Q: How does a small helical protein grip a surface crowded with arginines, where charged groups compete with water for partners and hydrophobic side chains lie in between? The target is a BioF2-like acetyltransferase domain-containing protein from Candidatus Coatesbacteria.

Target sequence: MHEEKHPGGLDEQLRSWFAYQDRRRELRAAARRFRAAYLAGRTREEGTISPHLVYLLGFLKRSRALARLSYVGGDGLVHRQRLVELYELDSPHFWVYDLGGPDADAGRNRTGRLVRVAGWRTILLRPLVFQTFRPRKDVVERIARLRGREAKRKVRRLMHSLDRRRRGIF

Starting minibinder, 78 residues: KYSIEQLAAFYEDTEADKQDAKAQLKFIAVLISRAESSGDSDQAADYKADYEYTKKEIKQLEERLEKILAAIEKARKQ

Structure prediction before any mutation:
Amino acid sequence: MHEEKHPGGLDEQLRSWFAYQDRRRELRAAARRFRAAYLAGRTREEGTISPHLVYLLGFLKRSRALARLSYVGGDGLVHRQRLVELYELDSPHFWVYDLGGPDADAGRNRTGRLVRVAGWRTILLRPLVFQTFRPRKDVVERIARLRGREAKRKVRRLMHSLDRRRRGIF
Amino acid sequence: KYSIEQLAAFYEDTEADKQDAKAQLKFIAVLISRAESSGDSDQAADYKADYEYTKKEIKQLEERLEKILAAIEKARKQ
């Protein structure tokens, strides 16, 4: 005889949610601060990128794993649980291709948008270690144009490294 | 099992998320207006998508609030 011990969906939601509750509060507080700064015309705020975030971005860069990202944009807008492809770490910023919110799926063709994220505005970054992506040539080229000739050269070297690693691992 | 105190904390934090999402809807409306006034139709379209996404978040949060209340009610009957 098997009794239902918990509502399966609700219990899982509670465990996941409590695991991130402090970060959710941080996201709300950050959003209020950055919205106020944006409305007041103070958009030149600079910050640093935490060592923990650098390690996570390094892992994503080497593995080509997808990730879930929550952050506050430069305009103060909160973006929750975005499915992203990491393309470039340009400390204290990084470039991602944002494929959409929680309903997004790695296995679907989606038109996304290129976003430059500030490390100090990043609240949650969670690798999806068994879900990988193939870099999009058009996104690579757009990043190169936005970063100039130096960035284009760096992006080309990264693409060659990722391709060799993919072929060698698989 | 979660205690009534833990469920109440979950409820309060979920309500706070809902209120923040409602505040964000108002803020996105300002961003849409600014993008349209400046003629940046691509940016306006992105903000309109963010607006619809935030509406979906609010609906999901309202549904979660109902489930938490049901869980609290069940816990009180034990």

A: Mutations can probe that, with each trial compared against the parent sequence, the best design so far. All structures and outcomes here are computed, so they are plausible predictions that no measurement has verified.

Q: Would one expect Y2F to bind less well than the parent sequence?

A: No, comparable binding is expected, and the mutation is set aside. In a binder loop, Tyr2 rests against target Leu14 and Phe18. Without the hydroxyl, Phe2 meets target Asp11, Leu14 and Arg15, apparently an even exchange.

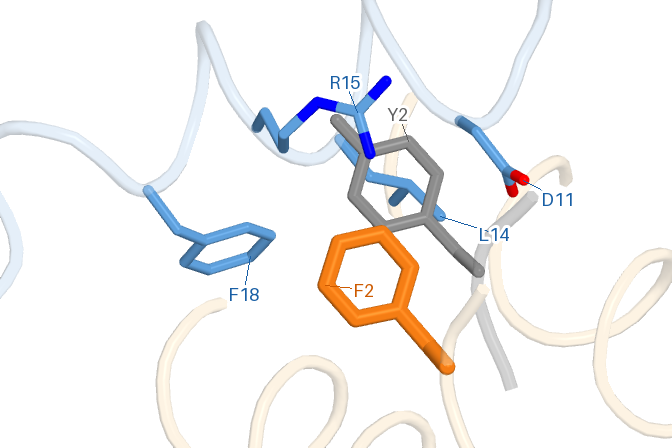
Y2F, with the old side chain gray, the new one orange, and target Asp11, Leu14, Arg15 and Phe18 blue. Each close-up shows one of several predicted models, with close polar atoms joined by dashes; a bond that most other predictions lack is treated as absent in the text.

Q: Describe how F27Y with Y53L binds.

A: It is predicted to bind much as the parent sequence does, so neither is kept. On binder helix 1, Tyr27 adds a hydrogen bond to the target's Asp75 backbone but gives up packing against Tyr38. On helix 2, Leu53 loses the tyrosine's contacts with target Gly101 and Pro102. Gains and losses may cancel.

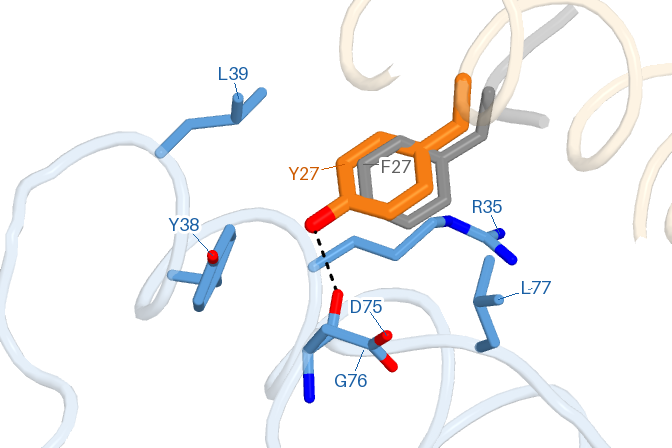
F27Y with target Arg35, Tyr38, Leu39 and Asp75.

Q: How does Q24E with D46Q compare in affinity?

A: It is predicted to outperform the parent sequence, and both mutations carry forward. The binder shifts, and its residue 24 leaves target Leu77 and Val78 to lie against Leu124 and form a salt bridge with Arg126. Binder Asp46 only grazes target Arg113, whereas Gln46 packs against target Arg80 and makes a backbone hydrogen bond with it. Either mutation could drive the gain.

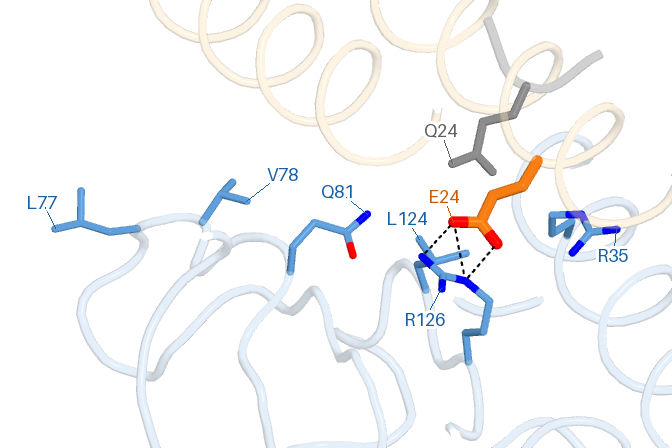
Q24E with target Leu77, Val78, Leu124 and Arg126.

Q: Would one expect Y47W to weaken binding?

A: No, better binding is expected, and it is kept. On binder helix 2, Tyr47 hardly reaches target Tyr38 and Ile123, while Trp47 lies against target Arg80 and Ile123. The larger indole probably fills the space better, offering a broad face to both arginine and hydrocarbon.

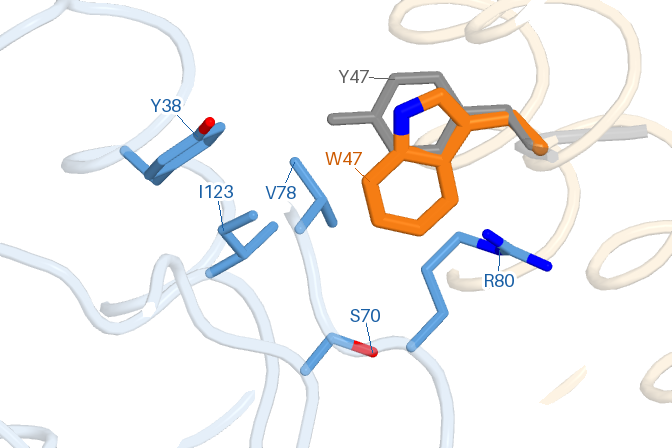
Y47W with target Tyr38, Arg80 and Ile123.

Q: Describe the binding with Y2F, Q6F, A23E and E24N together.

A: It is modelled as tighter, and all four join the parent sequence. Binder Glu23 forms salt bridges with target Arg32 and Arg35, which alanine cannot do, and binder residue 6 moves from target Phe18 to Trp17. Meanwhile, binder Asn24 gives up the bridge to target Arg126, and binder Phe2 has no lasting contact. The new charge pairs plausibly help, but this trial cannot apportion credit.

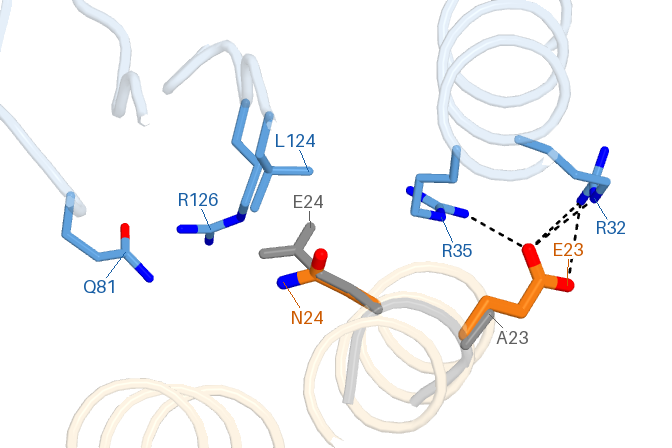
E24N and A23E with target Arg32, Arg35 and Arg126.

Q: How does D20N compare with the parent sequence?

A: Its predicted affinity falls far short, so it is dropped. On binder helix 1, Asn20 still leans on target Arg28, but a hydrogen bond replaces the salt bridge to target Arg35. Since the side chains are nearly the same size, the lost charge is the likely cause.

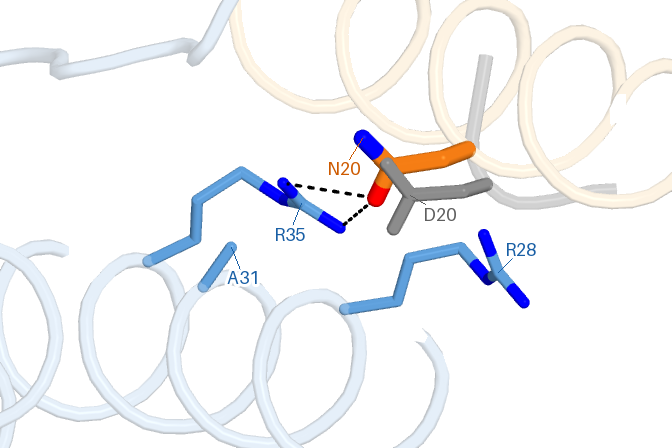
D20N with target Arg28, Ala31 and Arg35.

Q: Is A16Q with F27W expected to bind less well?

A: Yes, far weaker binding is predicted, and neither stays. Binder Trp27 loses the phenylalanine's contacts with target Ile123 and Leu124, reaching Asp75 and Gly76 instead. Binder Gln16 hydrogen-bonds to target Arg28, where alanine simply packs. The binder shifts and its Asp13 loses the bridge to that arginine, so added bulk at either position may unseat helix 1.

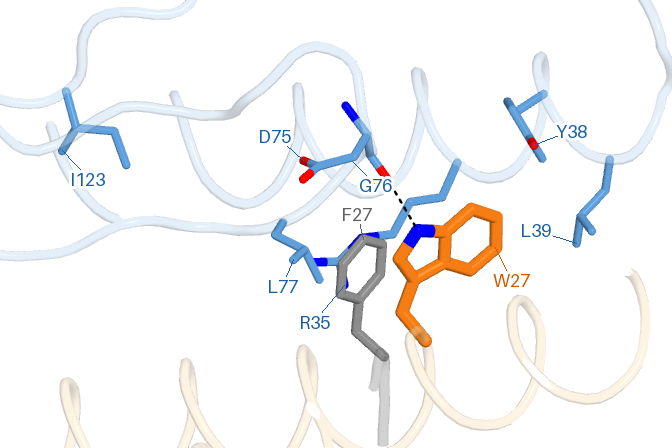
F27W with target Tyr38, Leu39, Asp75, Gly76 and Ile123.

Q: Describe how E23I binds.

A: It is predicted to bind far more weakly and is discarded. Binder Ile23 touches target Arg32 but cannot replace the glutamate's salt bridges to Arg32 and Arg35. This lone mutation suggests that the position needs charge pairing more than hydrophobic contact.

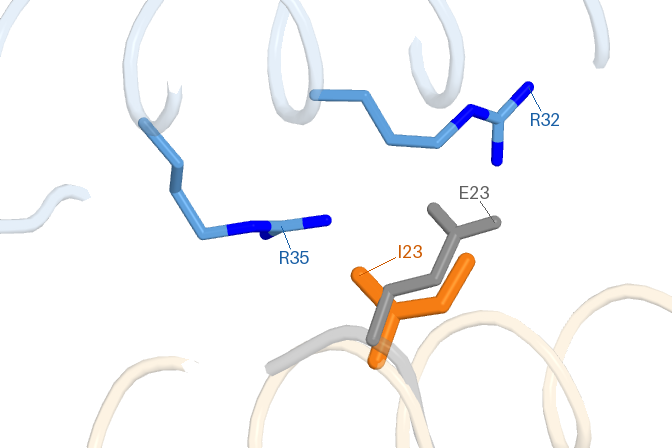
E23I with target Arg32 and Arg35.

Q: Where does E23Q with N24D stand in affinity?

A: It falls far below the parent sequence in the predictions, and is not kept. Binder Gln23 loses both salt bridges, while Asp24, replacing a loosely engaged asparagine, pairs with target Arg35 and Arg126. Net charge is unchanged, so the acid's placement appears to matter.

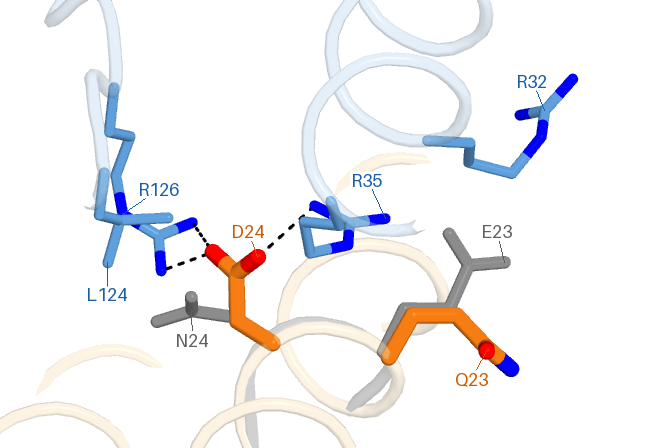
N24D and E23Q with target Arg32, Arg35 and Arg126.

Q: Would one expect F10W, D17Y, F27Y and Q46A together to bind less well?

A: Yes, much weaker binding is expected, and all are dropped. Binder Tyr17 trades salt bridges with target Arg24 and Arg28 for a hydrogen bond to Arg126. Binder residue 10 leaves target Trp17 for Phe130, and binder Ala46 loses a hydrogen bond to target Arg80. A new bond from binder Tyr27 to the target's Ile123 backbone apparently cannot compensate.

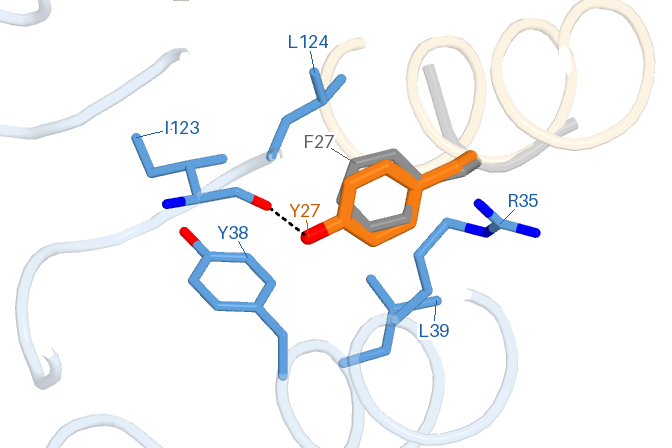
F27Y with target Arg35, Tyr38, Leu39, Ile123 and Leu124.

Q: Describe how F27R binds.

A: Its computed binding is far weaker, so binder Phe27 stays. That ring nestles among target Arg35, Tyr38, Leu39, Ile123 and Leu124. The variant cannot be placed reliably, perhaps because a positive charge suits neither this hydrophobic patch nor its bordering arginine.

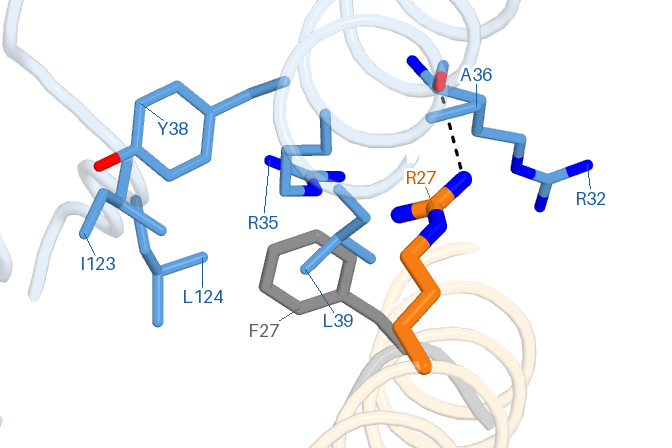
F27R with target Arg35, Tyr38, Leu39, Ile123 and Leu124.

Q: How does the combination E12Q, D13T, A16K and R34F compare?

A: It falls far short in predicted affinity and is set aside. In the parent sequence, binder Asp13 pairs with target Arg24 and Arg28, binder Ala16 sits against that same Arg28, and binder Arg34 bonds to the target's Leu39 backbone. The variant has no dependable arrangement to inspect, but removing acids and adding lysine near arginines may spoil the charge match.

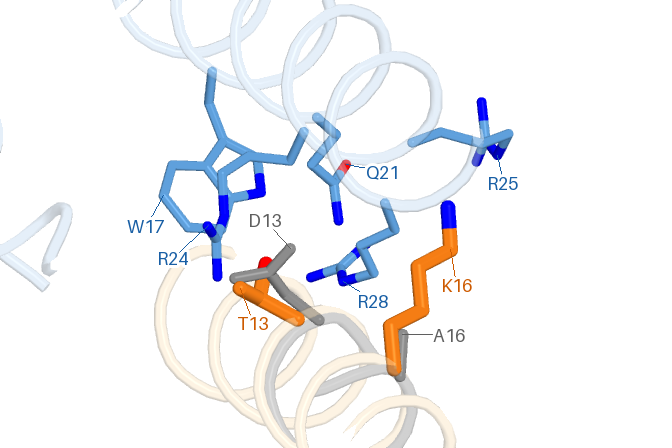
D13T and A16K, with the variant laid onto the parent sequence's pose, beside target Arg24, Arg25 and Arg28.

Q: Would one expect a loss of binding from V30F with Q43Y?

A: Yes, a large loss is predicted, and neither is retained. Binder residues 30 and 43 still contact target Leu39 and Val78, respectively. Binder Tyr43 lacks the glutamine's hydrogen bond to target Arg80, and binder Arg34 stops packing against target Leu39. These modest changes do not readily explain so large a drop.

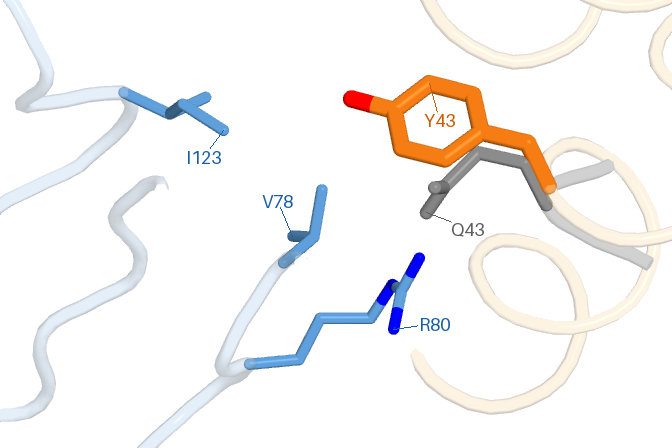
Q43Y with target Val78, Arg80 and Ile123.

Q: Describe how D20E with Q43I binds.

A: It is modelled to bind more weakly, leaving the parent sequence unchanged. Binder Glu20 keeps the bridge to target Arg35, but binder Glu23 loses both of its own, and binder Ile43 lets go of target Val78 and Arg80. The longer acid may disturb its neighbour, though either mutation could be responsible.

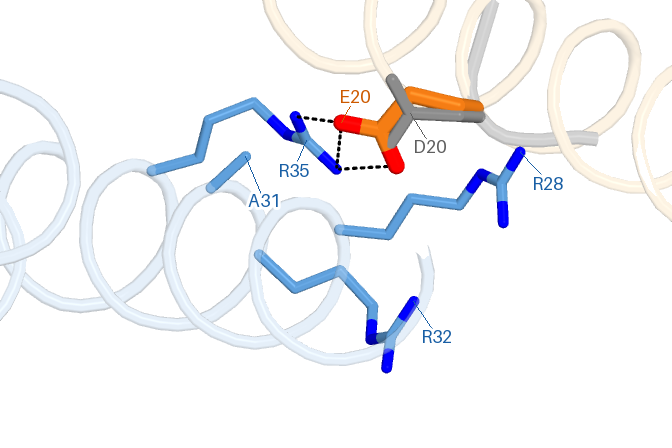
D20E with target Arg28, Arg32 and Arg35.

Q: How do A9I, D17W, E23W and N24Y together affect affinity?

A: The variant is predicted to trail the parent sequence by far, and is dropped. No trustworthy bound structure emerges. Losing binder Asp17 and Glu23 removes partners for target Arg24, Arg28, Arg32 and Arg35, and four bulkier side chains may also crowd helix 1 off the surface.

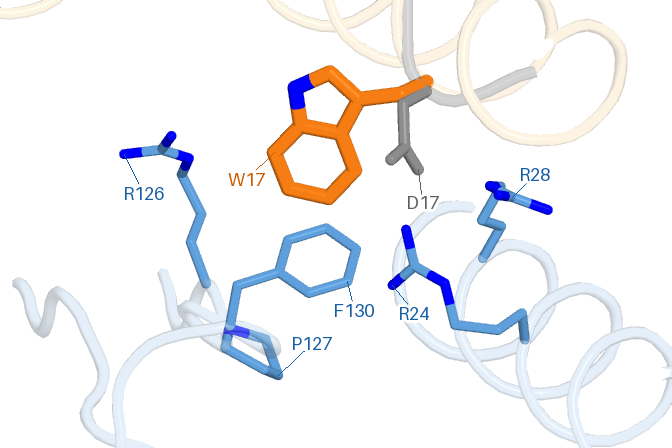
D17W, with the variant laid onto the parent sequence's pose, beside target Arg24, Arg28 and Arg126.

Q: Would one expect D20N with V30T to bind less well?

A: Yes, weaker binding is expected, and neither is kept. Binder Thr30 touches target Leu39 as valine does, while binder Asn20 again reduces the salt bridge with target Arg35 to a hydrogen bond. The loss is milder than with D20N alone, for reasons the contacts leave unclear.

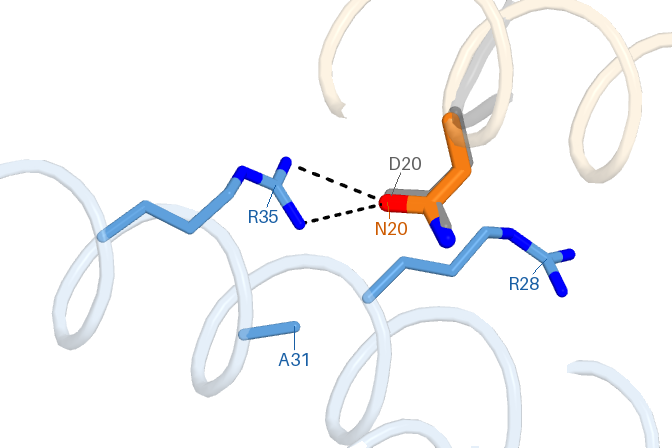
D20N with target Arg28, Ala31 and Arg35.

Q: Describe how A8E with Y53D binds.

A: It is predicted to bind more tightly, and both are kept. Binder Tyr53 only brushes the target, near Arg68 and Arg126, and binder Ala8, Glu8 and Asp53 make no persistent contact. Elsewhere, binder Trp47 gains packing against target Val78. Direct contacts explain little, but extra negative charge may attract the arginines from a distance.

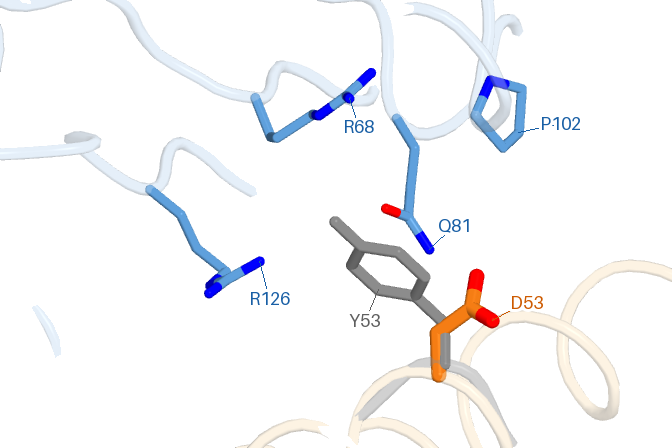
Y53D with target Arg68, Gln81, Pro102 and Arg126.

Q: How does D20E with E23R compare in affinity?

A: It is computed to fall far short, so neither is adopted. Binder Glu20 bridges to target Arg32 as well as Arg35, but binder Arg23 loses both bridges and puts a positive charge beside target Arg32. Lost pairing and repulsion probably outweigh the gain.

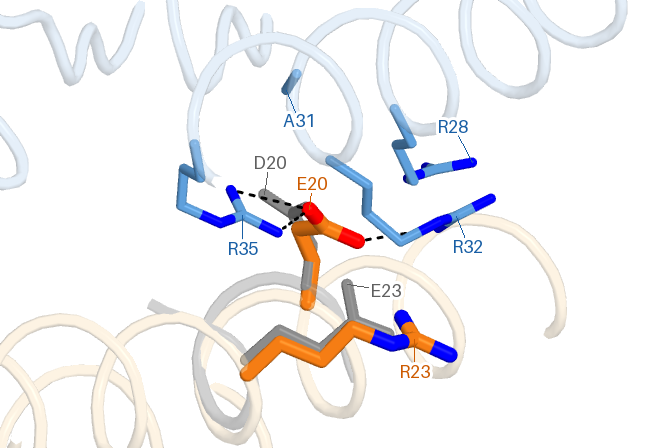
D20E and E23R, with the old binder laid onto the new pose, beside target Arg28, Arg32 and Arg35.

Q: Which design is best overall?

A: It carries Y2F, Q6F, A8E, A23E, Q24N, D46Q, Y47W and Y53D. Its predicted binding is far better than the starting design's, and its interface is modelled with confidence.

Final sequence: KFSIEFLEAFYEDTEADKQDAKENLKFIAVLISRAESSGDSDQAAQWKADYEDTKKEIKQLEERLEKILAAIEKARKQ

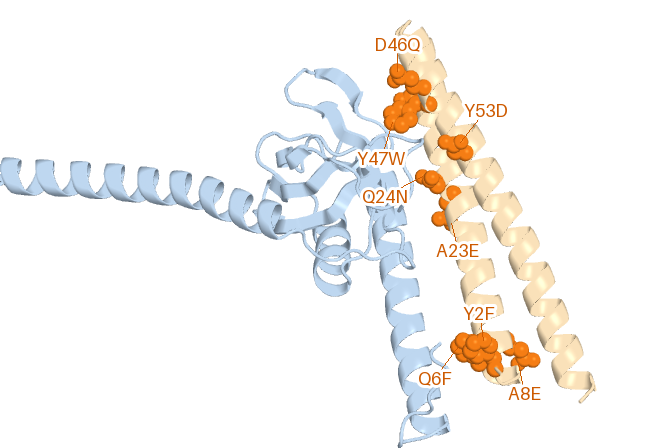
The final complex, with the target pale blue, the binder pale orange, and side chains that differ from the start as orange spheres.

Q: What does this target want from a binder?

A: The predictions favor an acidic stripe along binder helix 1, with Asp13 and Asp17 facing target Arg24 and Arg28, and binder Asp20 and Glu23 meeting target Arg35, the glutamate also reaching Arg32. Single mutations support the acids at 20 and 23 most directly.

They also favor aromatics of suitable size: binder Phe27 in the patch around target Tyr38, Leu39 and Ile123, and binder Trp47 against target Val78, Arg80 and Ile123. In support, binder Phe6 and Phe10 cover target Trp17, binder Gln46 and Asp50 hold target Arg80, and binder Glu57 pairs with target Arg126.

They disfavor neutralizing, moving or reversing the stripe's charges, placing arginine at binder position 27, and loading the contact face of helix 1 with bulky replacements for its acids.